# Fitting a helical minibinder to FliJ

The site on this target, the flagellar protein FliJ from Ruegeria, poses a problem of mixed chemistry. Its helices expose phenylalanine, leucine and methionine beside lysine, arginine and glutamine, so a binder meets oily and water-loving groups in close succession.

Target sequence: MTRAKLRDLAAVTAASFEREFQKLKPILEAESRIQAQISALNAQVAQTASDAAQTPGYQIAGADVLWHGWESRTRRDLNTELARVRSRKLAMMEDLRRAFGRKQAVESLQRDQETALRIARARKLINQ

Starting minibinder, 63 residues: VLEELKRQLDEAASQYSAVVARVKASGSGRPTPEQQAELDRLFDRIFELLLKIAEEMAREAAQ

Backbone model:
Amino acid sequence: MTRAKLRDLAAVTAASFEREFQKLKPILEAESRIQAQISALNAQVAQTASDAAQTPGYQIAGADVLWHGWESRTRRDLNTELARVRSRKLAMMEDLRRAFGRKQAVESLQRDQETALRIARARKLINQ
Amino acid sequence: VLEELKRQLDEAASQYSAVVARVKASGSGRPTPEQQAELDRLFDRIFELLLKIAEEMAREAAQ
């Protein structure tokens, strides 16, 4: 009876941990996507700097000012979005820690029960 | 690389279980603040290892 309830609790806590872990996957994917966008922006900045160095007069007519304005706004927006995603990630890590702790505690109880049963069987054989 | 990551994960999981056993053996039934900090650190280690394993498996699957 207590064994069956402990097995059911172990299944519930394992399922709860898996559920919390699956919630974290799209957040990790979003973080990776935003980091890739920042890397692409960095590459574009480097290419534009290279092009400007090879094109006399590139700064005529304010094109460089518009480019730097766009780059600054784009970088700010990406960094803001990344900060939001990382904040969510940290909050979900706390939930995941709790779910893992419960799962591990139940597994510890299962090991203790198995040990107690093993000892009880051994005593029964010795005492008949 | 993947085999080593799995070994490190098993080690971290064993350390976590050892702390749980010490908390239970202490008689209080609750971790001290120091024990809780150790559990949290070990979990963060376990989670990092799970992420690295997932990344390595994805790399091997991509050929």

All structures and binding effects described here are computed, and none is measured. Each variant is made from, and compared with, the best design so far, called the baseline. Target residues are always identified as such, and all others belong to the binder.

## The contact faces of the two helices

Q: Y16 in helix 1 rests on target F100 and Q104, while K24 hydrogen-bonds to target S108 and forms a salt bridge with target D112. F43 in helix 2 lies against target M93, L96, R97 and F100. Good or bad for binding: Y16L, K24R and F43R together?

A: Bad, by prediction, and the baseline stays. The variant has no reliably modelled position on the target. Putting a charge among hydrophobic residues is a plausible cause, but the mutations cannot be judged separately.

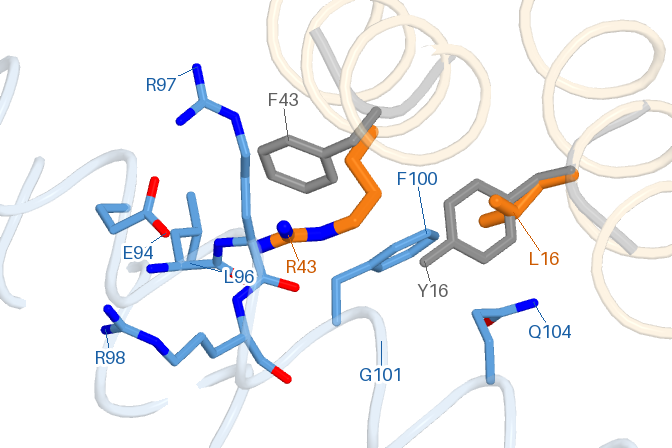
F43R and Y16L are overlaid on the baseline pose near target L96, R97, F100 and Q104, with old side chains gray, new ones orange and target residues blue. Throughout, dashed lines are the polar contacts of just the one model drawn; only those that persist from model to model count as bonds in the text.

Q: K52 in helix 2 has no steady target partner. Is K52Q, combined with the same K24R and F43R, expected to increase affinity?

A: No; a decrease is expected, and the variant is dropped. Its placement is again uncertain. Suspicion falls on the shared K24R and F43R, although neither is tested alone.

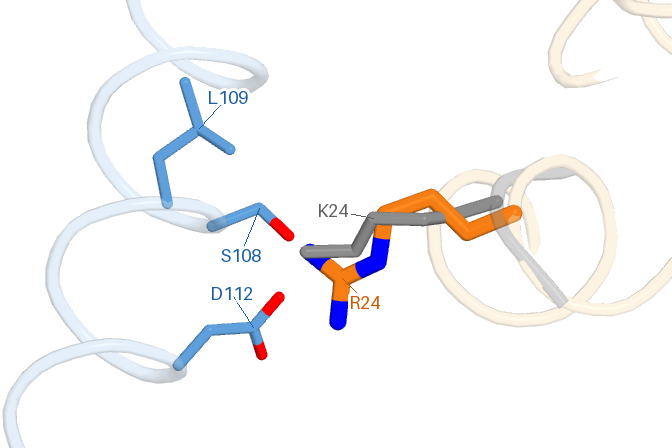
K24R is overlaid on the baseline pose beside target S108, L109 and D112.

Q: A54, farther along helix 2, makes no lasting contact with the target. Would A54Q be considered an affinity-maturing change?

A: Yes, it is predicted to mature affinity, and it joins the baseline. Q54 has no steady partner either, so the contacts do not explain the gain.

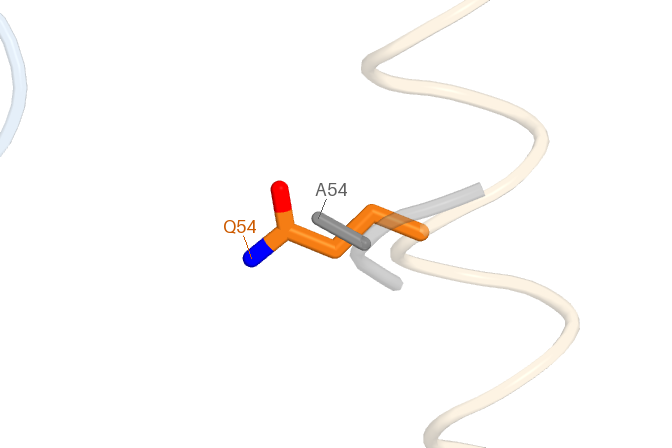
A54Q is shown with no target residue close enough to draw.

## The surface facing target R97 and F100

Q: F43 now touches target F17 as well as M93, L96, R97 and F100. If the baseline acquires F43H, which direction would binding move?

A: Sharply downward, the prediction says, so F43 stays. No dependable complex emerges. Histidine is smaller and more polar than phenylalanine, and probably covers this oily patch poorly.

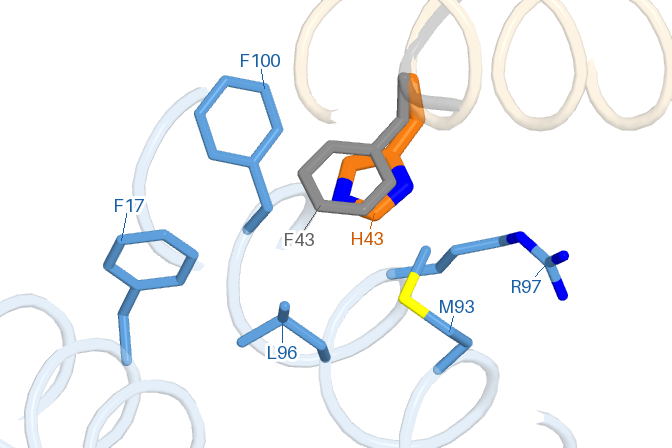
F43H is overlaid on the baseline pose among target F17, M93, L96, R97 and F100.

Q: D40 in helix 2 lies against target R97. Good or bad for binding: D40F?

A: Very bad, as computed, and D40 is kept. The binding geometry becomes unclear. A small acid plausibly suits the neighboring arginine, whereas phenylalanine removes that attraction and may crowd the site.

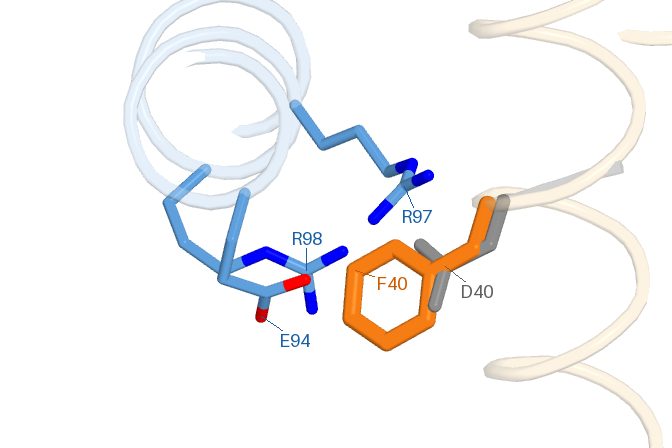
D40F is overlaid on the baseline pose near target E94, R97 and R98.

Q: The ring of Y16 covers target F100 and Q104. Is Y16G expected to increase affinity?

A: No; a large decrease is expected, and the mutation is rejected. No trustworthy pose remains. Glycine removes the side chain and tends to loosen helices, either of which could account for the loss.

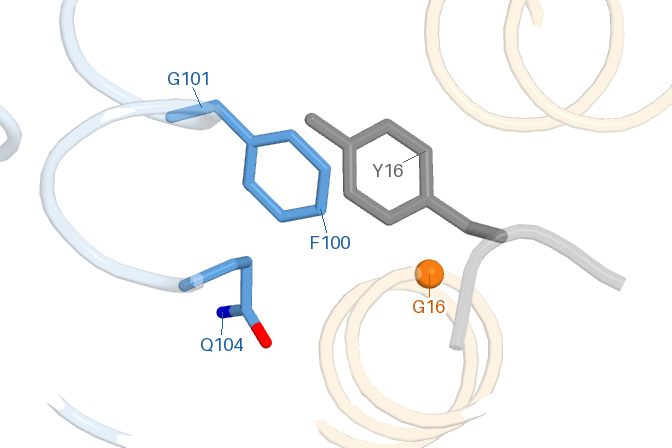
Y16G is shown beside target F100, G101 and Q104.

## Helix 2 along target F17, F21 and K25

Q: L50 in helix 2 has no consistent contact with the target. Would L50M count as affinity maturation?

A: Yes, predicted affinity rises, and M50 is carried forward. It settles against target F17 and F21. Elsewhere, F47 gains target L28, and both L51 and Q54 reach target F21. Unbranched, flexible methionine probably reaches aromatic rings that leucine cannot.

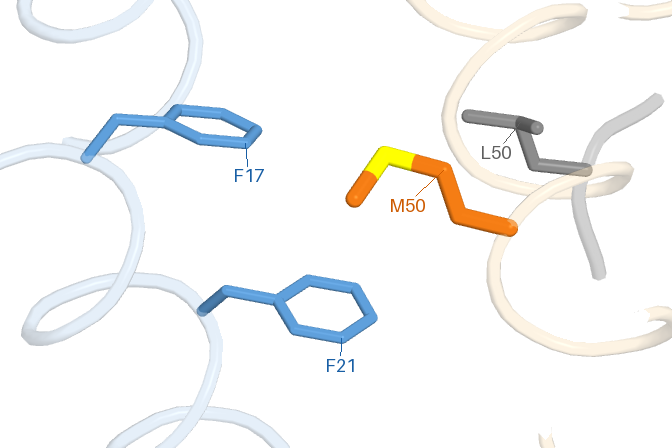
L50M is shown with target F17 and F21.

Q: F47 in helix 2 contacts target F21, L24, L28, M93 and L96. Supposing the baseline acquires F47M, where would binding move?

A: Probably nowhere; the prediction is about flat, and the baseline keeps F47. M47 touches target F17, F21 and M93. S17 gains a hydrogen bond to target Q104 and D40 a salt bridge with target R97, while F43 loses target F17 and Q54 loses a hydrogen bond to target K25. These shifts may roughly cancel.

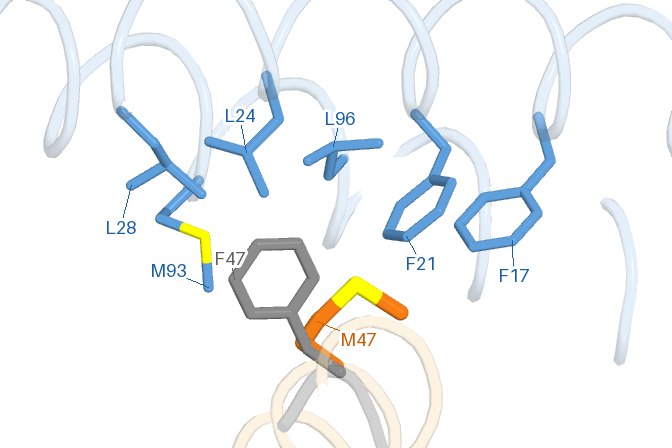
F47M is shown among target F17, F21, L24, L28, M93 and L96.

Q: F43 and F47 share the patch around target M93 and L96, while Q54 touches target F21 and hydrogen-bonds to target K25. Good or bad for binding: F43L, F47I and Q54E together?

A: Bad, in the prediction, and none is kept. L43 holds only target R97 and F100, and I47 only target L24, M93 and L96. E54 touches target F21, forms a salt bridge with target K25 and hydrogen-bonds to target Q22, but sits near the like-charged target E18.

S17 and D40 gain polar links to target Q104 and R97, respectively, while K24 and D44 lose theirs. Reduced hydrophobic coverage may outweigh the new bonds, though no single mutation can be blamed.

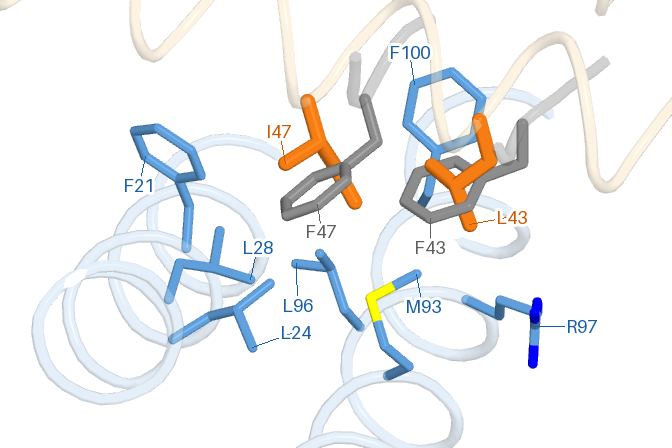
F47I and F43L are shown with target F21, L24, M93, L96, R97 and F100.

Q: Q54 leans on target F21 and offers its amide to target K25. Is Q54M expected to increase affinity?

A: No; a decrease is expected, so Q54 remains. M54 touches both partners but lacks the hydrogen bond, and F43 loses target F17. A polar tip seems useful beside this lysine.

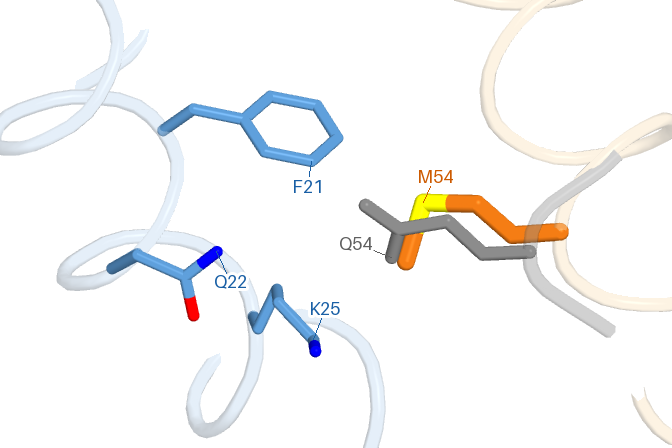
Q54M is shown beside target F21, Q22 and K25.

## The patch around target M93 and L96

Q: F43 nestles among target F17, M93, L96, R97 and F100. Would F43Y be an affinity-maturing change?

A: No, it severely erodes predicted affinity and is discarded. The binder cannot be placed with confidence. Tyrosine adds only a hydroxyl, which suggests that this spot lacks the room or the hydrogen-bonding partner for one.

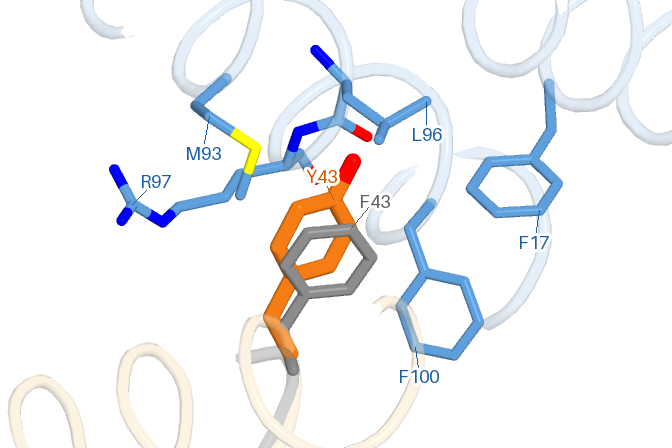
F43Y is overlaid on the baseline pose among target F17, M93, L96, R97 and F100.

Q: D40 touches target R97, F43 occupies the same patch as before, and M50 meets target F17 and F21. With D40S, F43Y and M50E together, which way would binding move?

A: Far downward, by prediction, with no reliable pose, so the baseline stands. F43Y alone could explain this. A charge at position 50 may add to the damage, but the effects of M50E and D40S are not isolated.

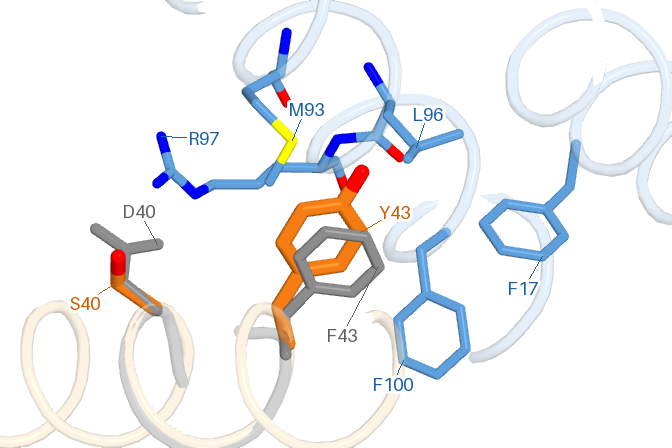
F43Y and D40S are overlaid on the baseline pose near target M93, L96, R97 and F100.

## The flanks near target Q104 and K25

Q: A13 in helix 1 has no stable contact with the target. Good or bad for binding: A13N?

A: Good, as computed, and N13 enters the baseline. It only grazes target F100 and Q104. Its amide may suit this partly polar edge, but such faint contact explains little.

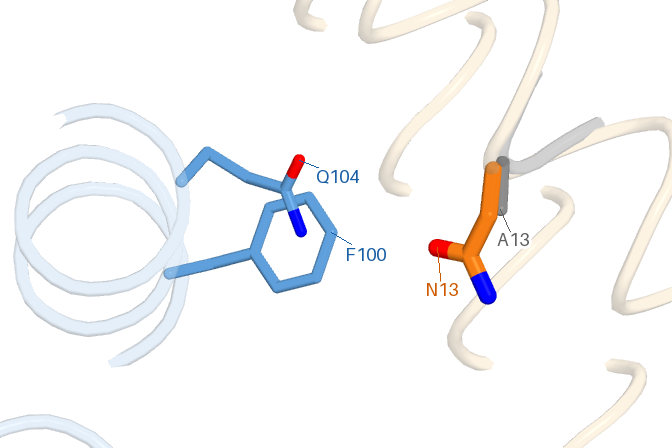
A13N is shown near target F100 and Q104.

Q: Q54 still contacts target F21 and hydrogen-bonds to target K25. Is Q54W expected to raise affinity?

A: No; a decrease is expected, and glutamine stays. W54 rests on target K25 alone, without the hydrogen bond. D40 gains a salt bridge with target R97, but F43 loses target F17 and F47 loses target L28. The bulky ring may shift how helix 2 sits.

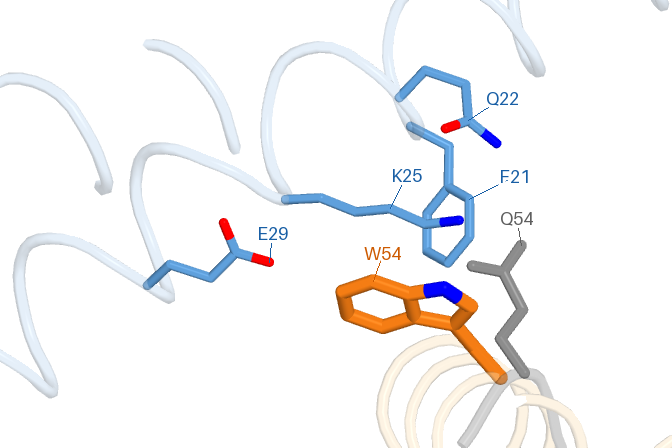
Q54W is shown with target F21, Q22, K25 and E29.

Q: Y16 continues to lie against target F100 and Q104. Would Y16K mature affinity?

A: No, modelled affinity falls steeply, and Y16 is retained. No convincing complex is found. Lysine is comfortable in helices, so this result and Y16G together point to the missing ring as the likely problem.

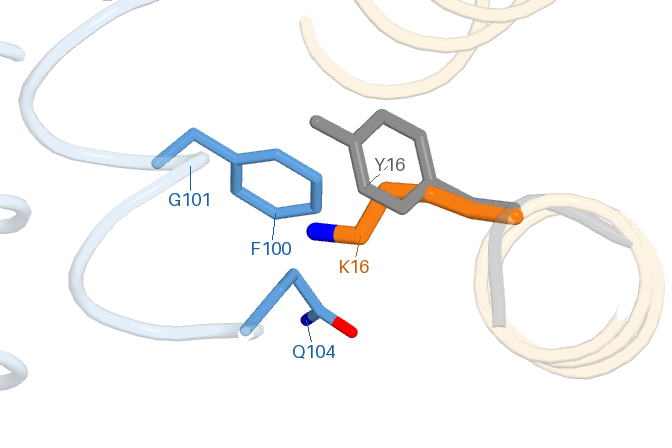
Y16K is overlaid on the baseline pose beside target F100, G101 and Q104.

## The hydrophobic center and its charged rim

Q: F43 spans target F17, M93, L96, R97 and F100. If the baseline acquires F43I, which direction would binding move?

A: Downward, the prediction suggests, so it is not adopted. I43 keeps only target R97 and F100, and F47 trades target L24 and L28 for target F17 and F100. Being hydrophobic seems insufficient at position 43 without the reach of a flat ring.

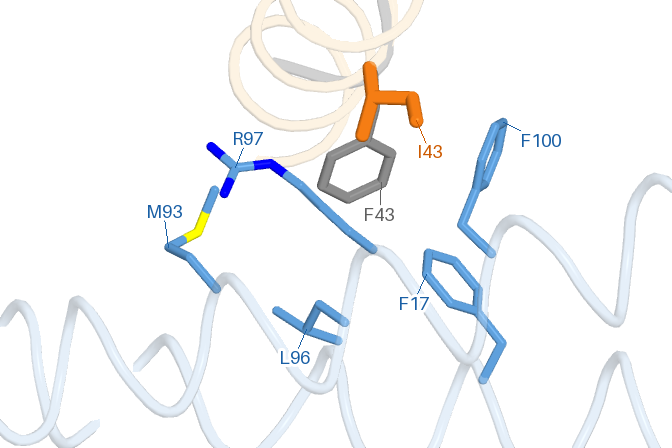
F43I is shown among target F17, M93, L96, R97 and F100.

Q: S17 in helix 1 brushes target Q104 and R111, and D44 in helix 2 forms a salt bridge with target R97. F47 contacts target F21, L24, L28, M93 and L96. Good or bad for binding: S17R, D44R and F47M together?

A: Good, by prediction, and all three join the baseline. R17 lies against target R111 despite their like charges, R44 has no steady partner, and M47 contacts target F17, F21, L96 and F100. L51 exchanges target L28 for target L24, F43 loses target F17, and K24 loses its salt bridge with target D112.

Arginines can stack, and this or the rearranged hydrophobic packing may repay the lost salt bridges. F47M alone is about neutral on an earlier baseline, and no single mutation can take the credit here.

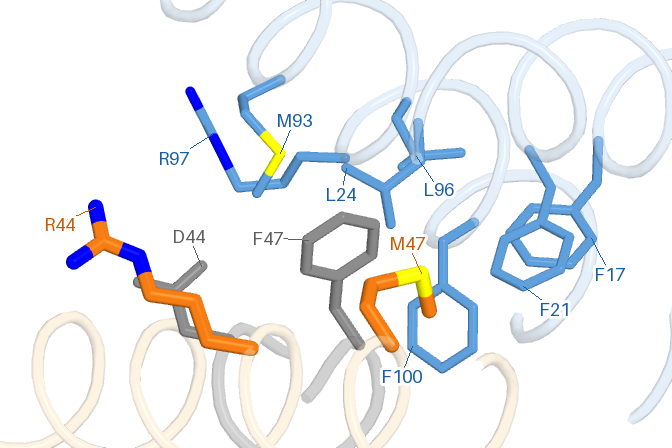
F47M and D44R are shown with target F17, F21, L96, R97 and F100.

Q: With M47 as its neighbor, F43 touches target M93, L96, R97 and F100. Is F43Y expected to increase affinity in this setting?

A: No; a large decrease is expected again, and F43 stays. The bound arrangement is uncertain. A more flexible neighbor apparently does not make the hydroxyl acceptable.

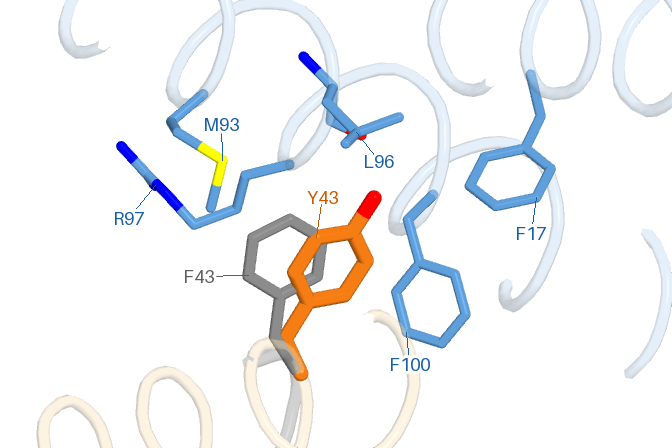
F43Y is overlaid on the baseline pose near target F17, M93, L96, R97 and F100.

## The whole interface

The best design carries A13N, S17R, D44R, F47M, L50M and A54Q. It is predicted to bind far better than the start, and its interface is modelled with confidence.

Its sequence: VLEELKRQLDEANSQYRAVVARVKASGSGRPTPEQQAELDRLFRRIMELMLKIQEEMAREAAQ

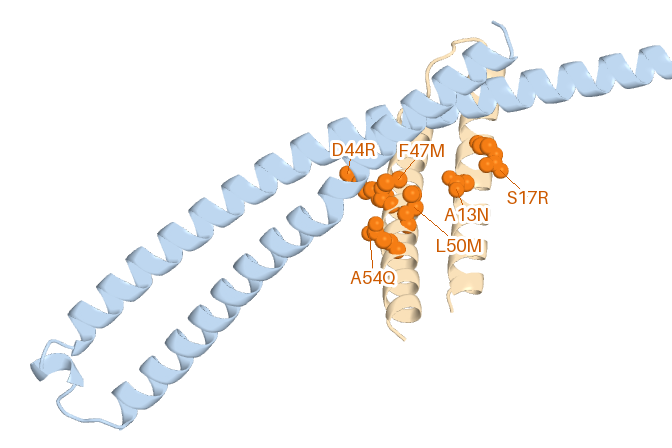
The final complex shows the target in pale blue and the binder in pale orange, with side chains that differ from the start as orange spheres.

The predictions favor an interface built on two aromatic residues: F43 against target M93, L96, R97 and F100, and Y16 against target F100 and Q104. I46, M47, M50 and L51 extend the hydrophobic surface from target F100 across to target F17, F21 and L24. Methionine is preferred to leucine at position 50, while position 47 accepts methionine or phenylalanine.

At the edges, the predictions favor polar side chains: asparagine at 13, aspartate at 40 and glutamine at 54. The arginines at 17 and 44 are supported only together and alongside M47. The changes to avoid, on the same computed evidence, are removing the ring at 16, placing phenylalanine at 40, putting large hydrophobic residues at 54, and replacing F43, even with something as similar as tyrosine.